# Substitutions in a minibinder against HuvX

The target was the heme utilization protein HuvX from Pseudomonadota.

Target sequence: MTGTSETASPRPPLAERLARNADGILEQIAAEYGVSTLDVVRALPGEHRALVDGTRFADVMAAIGEWGAILFIVHTRHIVLECEGVLPPGTFGRGYYNIHGDSPIGGHIRAEGCKTIAFVSRPFMGRESRSVQFFSEDGEAMFKIFVRRDEARNLIADQVARFDALRGELSR

Starting minibinder sequence: MKLTRKEAVDRVSKELNQKFLFVDYKEEQKEFDKLVDAFRKTGSKKAFQGIANYLKKYNLLSLFPEFQ

Structure prediction before any mutation:
């Protein structure tokens, strides 16, 4: 946040707030600070995020398709949509990445609009969370894919391993 | 900037209710709602401390310094 060291504010600078505690609703933090959601992700401590160019969209989606059931979330100012299922394989056609299969998740994604992909690892309500978030040019999430939890509320270990491996492969 | 206890509870409720939209956190919501209801019925320091203890349990206290 520009000028944060020079202003009298009851709210700490964004980077300091996130370094103190990386928990929170990213979209709400963004609104509170007057920045984009991607700006909030970029301001996370380095151990909590890895950023990948959006041109890797198809590679990321294909990899996630092998993780088993995940939690697909669309979060806008008007909806929070959650859908659990296997991410179907996708094919490009007519300007869309088209996902279709034996899954409750399906549709058409303007993949060329994805400019940044973020691997986000942060606490949420005191629990570890891991998500892959897909950002458009306006710095807002097009959708997010979360690692699922088991009945004991722990992240599914195989999905964590796959998340970590993909992040490492793509962010070098 | 110092908030009253009522204002602090209103702020934490507003922020946590956004988290409780997500299906995985319904148990945490139920626990929180009981503590907030207790504070709103009594206004007591004990009930306020119950909310602070909740925030500590979930590693959220640093986000809500008015409860420290």
């Amino acid at each position: 946040m520009t000028g944060t060291s020079e202003t009298a504010s009851p709210r700490p600078p964004l980077a300091e707030r996130l370094a103190r505690n990386a928990d929170g609703i990213l979209e709400q933090i963004a609104a509170e600070y007057g920045v984009s959601t991607l700006d909030v992700v970029r301001a996370l401590p380095g151990e909590h995020r890895a950023l990948v160019d959006g041109t890797r969209f198809a590679d990321v989606m294909a990899a996630i398709g092998e993780w088993g059931a995940i939690l697909f979330i669309v979060h806008t100012r008007h909806i929070v949509l959650e859908c659990e299922g296997v991410l179907p394989p996708g094919t490009f056609g007519r300007g869309y990445y088209n996902i279709h299969g034996d899954s409750p998740i399906g549709g058409h994604i303007r993949a060329e609009g994805c400019k940044t992909i973020a691997f986000v690892s942060r606490p949420f309500m005191g629990r570890e969370s891991r998500s892959v978030q897909f950002f458009s040019e306006d710095g807002e999430a097009m959708f997010k894919i979360f690692v699922r939890r088991d009945e004991a509320r722990n992240l599914i270990a195989d999905q964590v391993a796959r998340f970590d491996a993909l992040r490492g492969e793509l962010s070098r | 900037m110092k908030l009253t206890r009522k204002e602090a509870v209103d702020r934490v409720s507003k922020e946590l209710n956004q988290k409780f939209l997500f299906v995985d956190y319904k148990e945490e919501q139920k626990e929180f709602d009981k503590l907030v209801d207790a504070f709103r019925k009594t206004g007591s320091k004990k009930a306020f401390q119950g909310i602070a203890n909740y925030l500590k349990k979930y590693n959220l206290l640093s986000l809500f310094p008015e409860f420290q």

Nothing was measured experimentally; all structures and effects on binding were computational predictions.

## S62→M

Predicted affinity for the S62→M variant fell sharply. In the starting design, binder loop residue S62 lay against target R20 and hydrogen-bonded to target N21. Methionine is longer and has no hydroxyl, so it may have been a poor match for this polar spot, although the variant gave no reliable model in which to check. The starting design remained the template, the best design so far and the basis for the next variant.

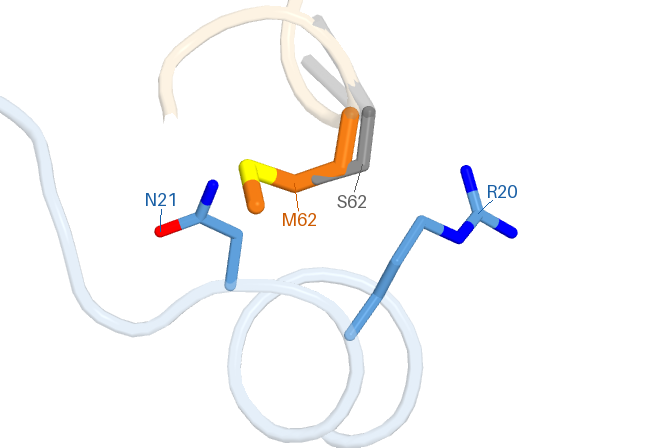
S62→M near target R20 and N21, with the variant laid onto the earlier pose, the old side chain in gray, the new in orange and target residues in blue. Here and below, any dashes link polar atoms that lie close in one sampled model; the description keeps to bonds found in a majority of the models.

## K19→F + F20→A + L63→A

With K19→F + F20→A + L63→A, computed binding deteriorated greatly, and the template was kept. In the binder's first helix, K19 had formed a salt bridge with target D23 and touched target I25, F124 and M125, while F20 also met M125. Binder loop residue L63 had rested on target N21 and D23. The alanines probably removed useful packing, but the variant could not be placed with confidence, and no single substitution could be blamed.

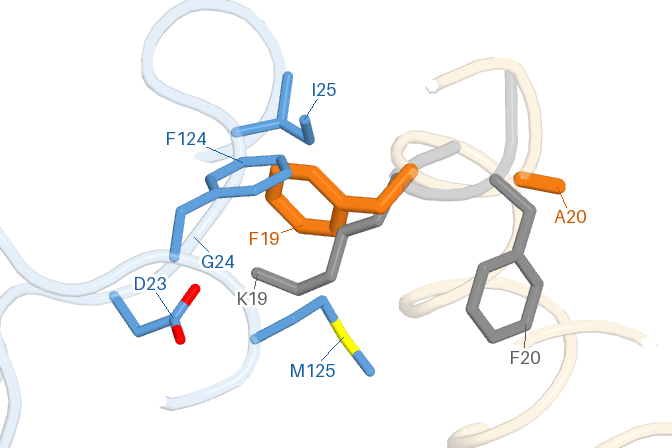
K19→F and F20→A laid onto the earlier pose, beside target D23, I25, F124 and M125.

## D24→N

Modelled engagement of the target by the D24→N variant waned markedly, and the substitution was dropped. Binder loop residue D24 had hydrogen-bonded through its backbone to target R153. Asparagine could in principle do the same, so that contact did not explain the result, and no dependable pose emerged. One possibility was that the negative charge mattered near the target's arginines.

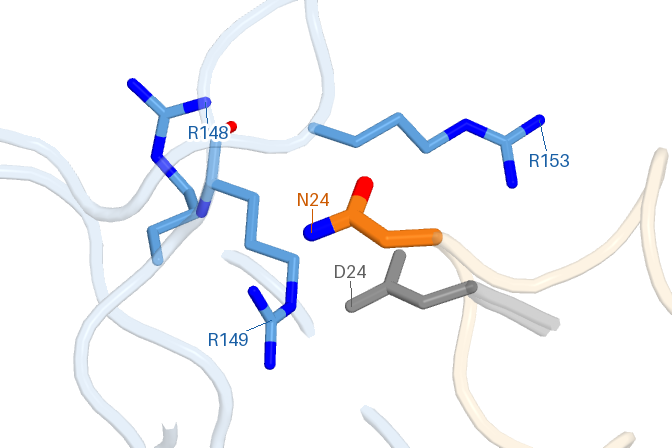
D24→N with target R148, R149 and R153.

## E15→H

The E15→H variant was predicted to engage the target far less strongly than the template did, and was set aside. Binder E15, in the first helix, had sat close to the like charge of target E32. Histidine should have relieved that repulsion, so the old contacts offered no explanation, and the new complex was too uncertain to interpret.

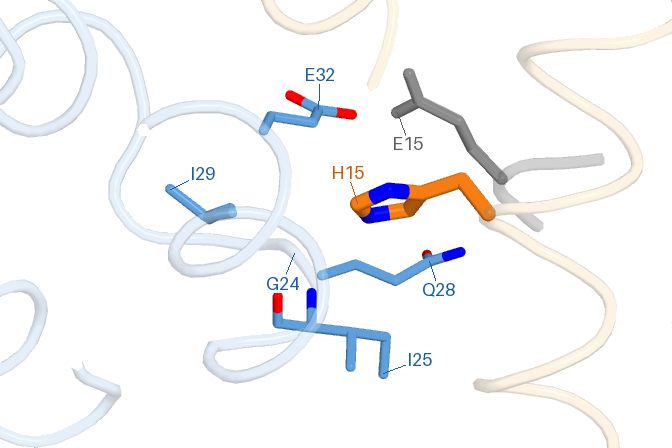
E15→H with target G24, I25, Q28, I29 and E32.

## L21→F

Next, L21→F was examined, and it diminished predicted binding. Binder L21, in the first helix, only grazed target V80 and E82, whereas phenylalanine packed against V80. The added contact did not account for the decline, though a rigid ring may have been harder to accommodate. The template kept its leucine.

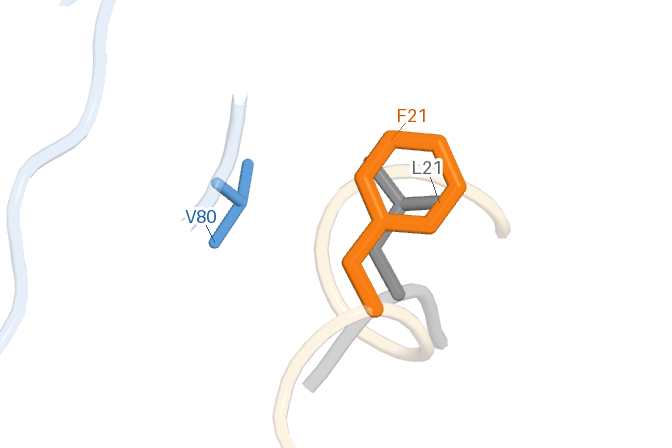
L21→F beside target V80.

## E15→H + K19→M + Y54→F

The E15→H + K19→M + Y54→F variant was expected to bind more avidly than the template, and took its place. Binder H15 lay against target G24, I25 and Q28 and hydrogen-bonded to the I25 backbone. Binder M19 gave up the salt bridge to target D23 but kept the packing on I25, F124 and M125 and added G24. In the third helix, binder F54 touched target M125 as tyrosine had.

Elsewhere, binder R11 gained a salt bridge with target E32 and binder Q18 reached target I25, while binder Y58 lost a backbone hydrogen bond to target G126. The first helix seemed to fit this largely nonpolar patch better, but credit belonged to the set as a whole. E15→H alone had been strongly unfavorable, so a substitution that failed in isolation could still be part of a favorable combination.

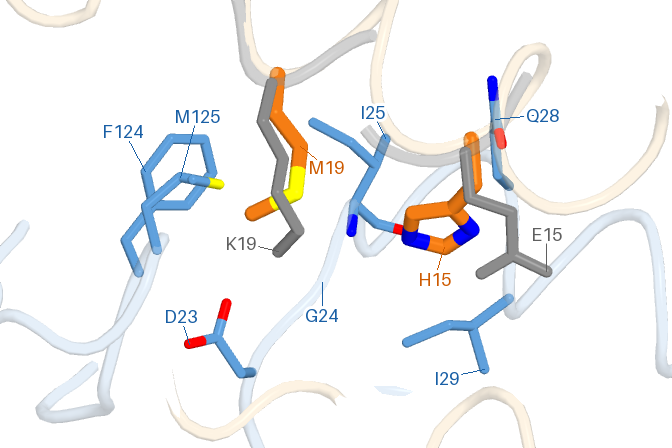
K19→M and E15→H with target D23, G24, I25, Q28, F124 and M125.

## H15→S + E28→Y + L63→Y

Predicted affinity for the H15→S + E28→Y + L63→Y variant dropped steeply, leaving the template in place. Binder S15 held none of the histidine's contacts. In the second helix, binder E28 had formed salt bridges with target R127 and R153; tyrosine still touched M125 but offered the arginines only a hydrogen bond and packing. Binder Y63 met target N21 and D23 as leucine had. The salt bridge from binder R11 to target E32 also disappeared. Lost charge pairing and a looser first helix were plausible causes that this variant could not separate.

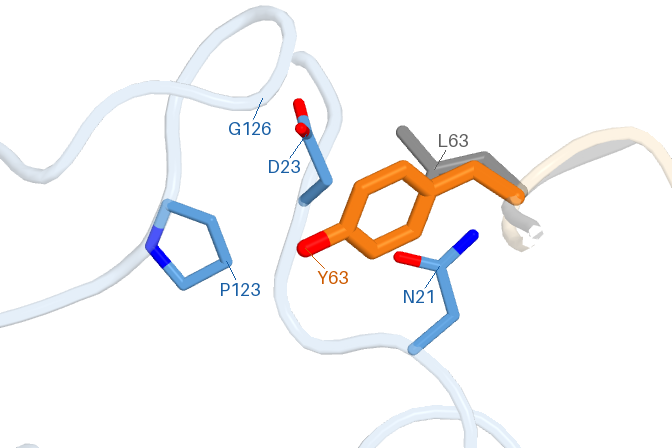
L63→Y near target N21, D23, P123 and G126, with the old binder laid onto the new pose.

## Y58→D

With Y58→D, modelled binding deteriorated severely, and the template stood. Binder Y58, in the third helix, had packed against target M125, whereas aspartate scarcely reached M125 or G126. Contacts also shifted elsewhere: binder V23 gained packing on target F124 but lost its backbone hydrogen bond to target E82. A short, charged side chain was probably a poor replacement for a ring covering a hydrophobic methionine.

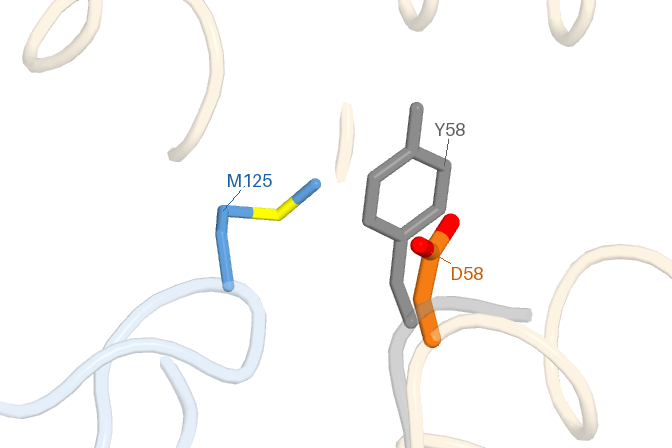
Y58→D beside target M125.

## D24→W

Computed engagement of the target by the D24→W variant waned, so it was not retained. Tryptophan preserved the backbone hydrogen bond to target R153 and added packing on target R149. As with asparagine, the loss of negative charge may have been the cost, and the extra contact did not repay it.

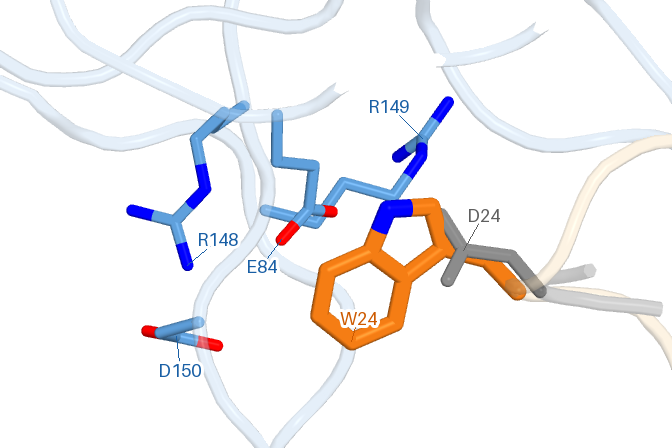
D24→W with target E84, R148, R149 and D150.

## D24→L

The D24→L variant was predicted to engage the target less strongly than the template did. Leucine kept the backbone hydrogen bond and lay against target R149 and R153. Neutral replacements of quite different shapes had now all fared worse, which suggested that this basic patch preferred an acid even without a direct salt bridge. Binder D24 stayed.

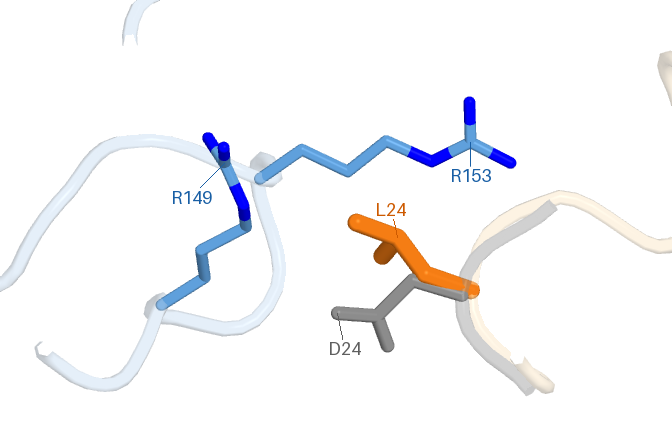
D24→L with target R149 and R153.

## F22→Y

When F22→Y was examined, predicted binding was enhanced, and the variant became the template. Binder loop residue F22 had rested on the target's strands at I73, V80, E82 and F124. Tyrosine no longer touched E82, but extended the packing to target I25, H75 and F146 and hydrogen-bonded to H75 and K144. Binder Y25 also gained a hydrogen bond to the backbone of target F124. The added hydroxyl apparently suited a hydrophobic pocket with polar partners within reach.

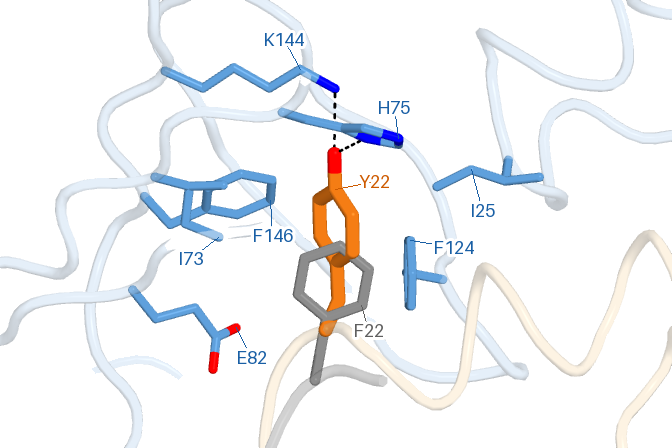
F22→Y among target I25, I73, H75, F124, K144 and F146.

## Q49→Y

The Q49→Y variant was expected to bind about as well as the template, and was not carried forward. Neither residue at this position in the binder's third helix made lasting contact with the target, consistent with the neutral result.

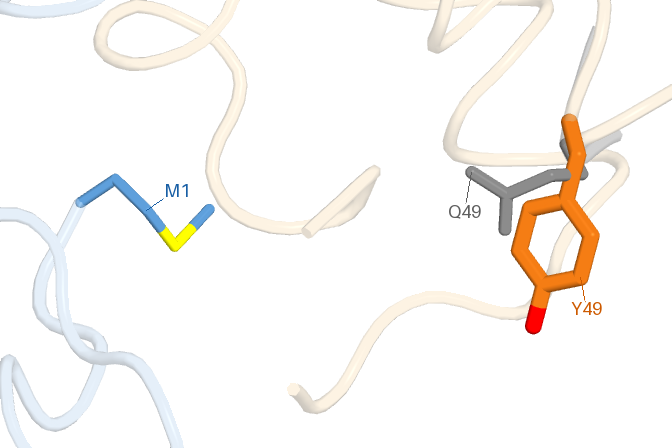
Q49→Y with target M1.

## M19→Q

Predicted affinity for the M19→Q variant went down, and methionine was kept. Glutamine still touched target G24, I25, F124 and M125 and added a hydrogen bond to target D23. However, binder K14 lost its packing on target Q28, as did binder H15 on target I25. A polar amide is costly to bury, and the new hydrogen bond may not have compensated.

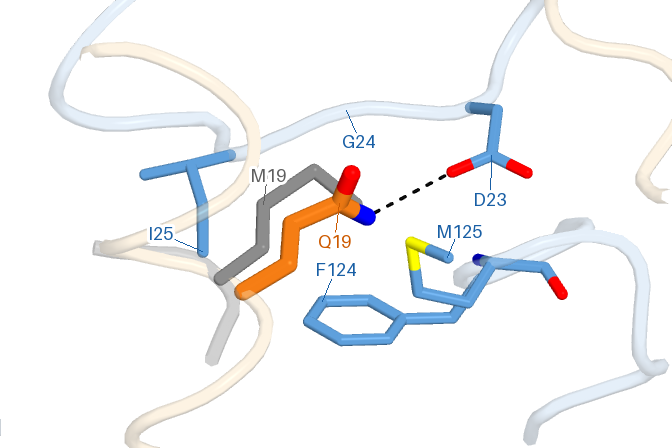
M19→Q with target D23, G24, I25, F124 and M125.

## V23→E

With V23→E, computed binding improved, giving a new template. Binder loop residue V23 had touched target L71. Glutamate traded that contact for packing and a salt bridge with target R149, while keeping the backbone hydrogen bond to target E82. Binder Q18 gained contact with target Q28, although binder F54 left target M125 and binder Y25 lost its hydrogen bond to target F124. The new charge pair was the likeliest source of the gain, echoing the apparent preference for an acid at binder position 24.

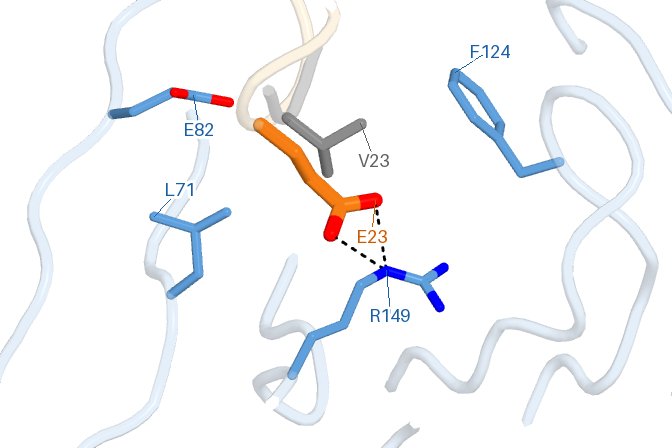
V23→E with target L71, E82, F124 and R149.

## Y22→F + Q29→K + N59→H

Modelled engagement by the Y22→F + Q29→K + N59→H variant weakened greatly, and none of the substitutions was adopted. Binder F22 lacked the hydrogen bonds to target H75 and K144 and the packing on I25, H75 and F146. Binder position 29, in the second helix, made no stable contact before or after, and binder loop residue H59 preserved a backbone hydrogen bond to target N21. Position 22 was thus the leading suspect, though this variant did not isolate it.

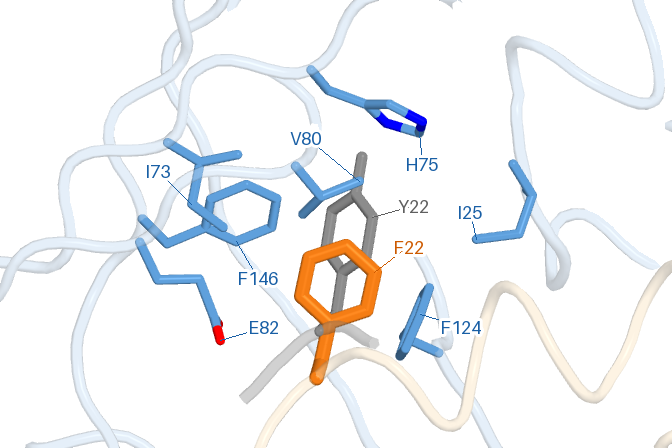
Y22→F from the combined variant, with target I25, I73, H75, V80, F124 and F146.

## Y22→F

The variant carrying only Y22→F was predicted to engage the target far less strongly than the template did. The ring still met target I25, I73, V80 and F124, but the hydrogen bonds to H75 and K144 were gone, as was the packing of binder E23 on target R149. Removing the hydroxyl was therefore enough for a large computed loss, and tyrosine stayed.

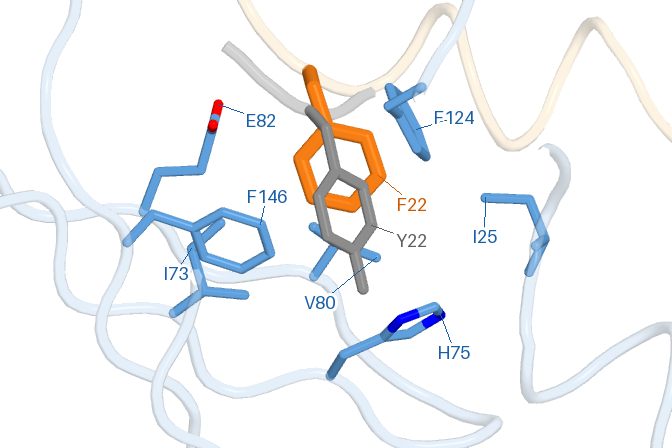
Y22→F alone, with target I25, I73, H75, V80, F124 and F146.

## M19→Q in the E23 template

M19→Q was examined again, now with binder E23 present, and it diminished predicted binding. Glutamine once more kept methionine's packing partners and hydrogen-bonded to target D23. This time no neighboring contacts were lost, which pointed to the polarity of the side chain as the common cause. The template was unchanged.

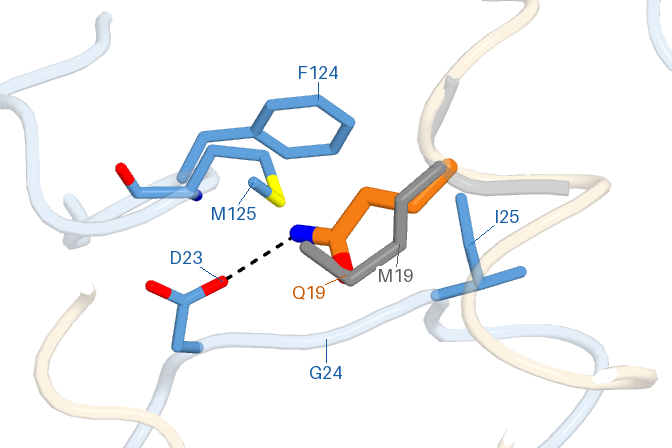
M19→Q with target D23, G24, I25, F124 and M125 around it.

## The final design and what HuvX favored

The best design carried E15→H + K19→M + F22→Y + V23→E + Y54→F. Its interface was modelled with confidence, and it was predicted to bind far better than the starting design.

Final sequence: MKLTRKEAVDRVSKHLNQMFLYEDYKEEQKEFDKLVDAFRKTGSKKAFQGIANFLKKYNLLSLFPEFQ

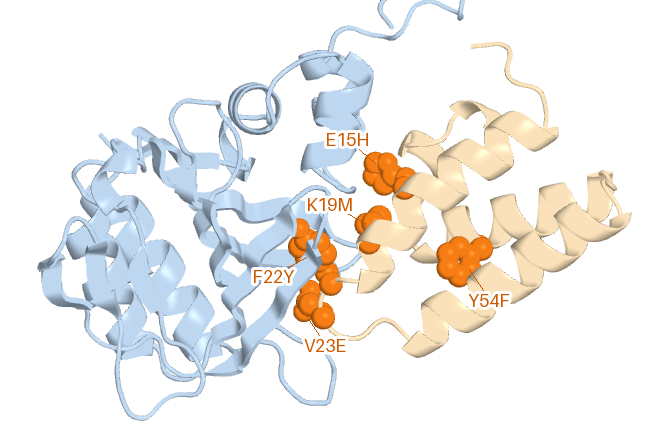
The whole final complex, with the target in pale blue, the binder in pale orange and side chains that differ from the start as orange spheres.

The predictions favored a binder anchored by tyrosine at position 22, its ring on target I73, V80 and F124 and its hydroxyl reaching H75 and K144. They favored acids at binder positions 23 and 24, and probably 28, facing target R149, R153 and R127. Around target I25, F124 and M125, they preferred hydrophobic cover, with methionine at binder position 19 and tyrosine at 58, accompanied by binder F20, Y25 and L60. Serine was preferred to methionine at binder position 62, beside target N21, while binder H15 and F54 were supported only as a set with M19.

The changes to avoid, by these predictions, were removing the hydroxyl at binder position 22, neutralizing 24, placing glutamine at 19 or aspartate at 58, and enlarging 21 to phenylalanine. Added contacts alone were a poor guide, since several variants gained them and still lost predicted affinity.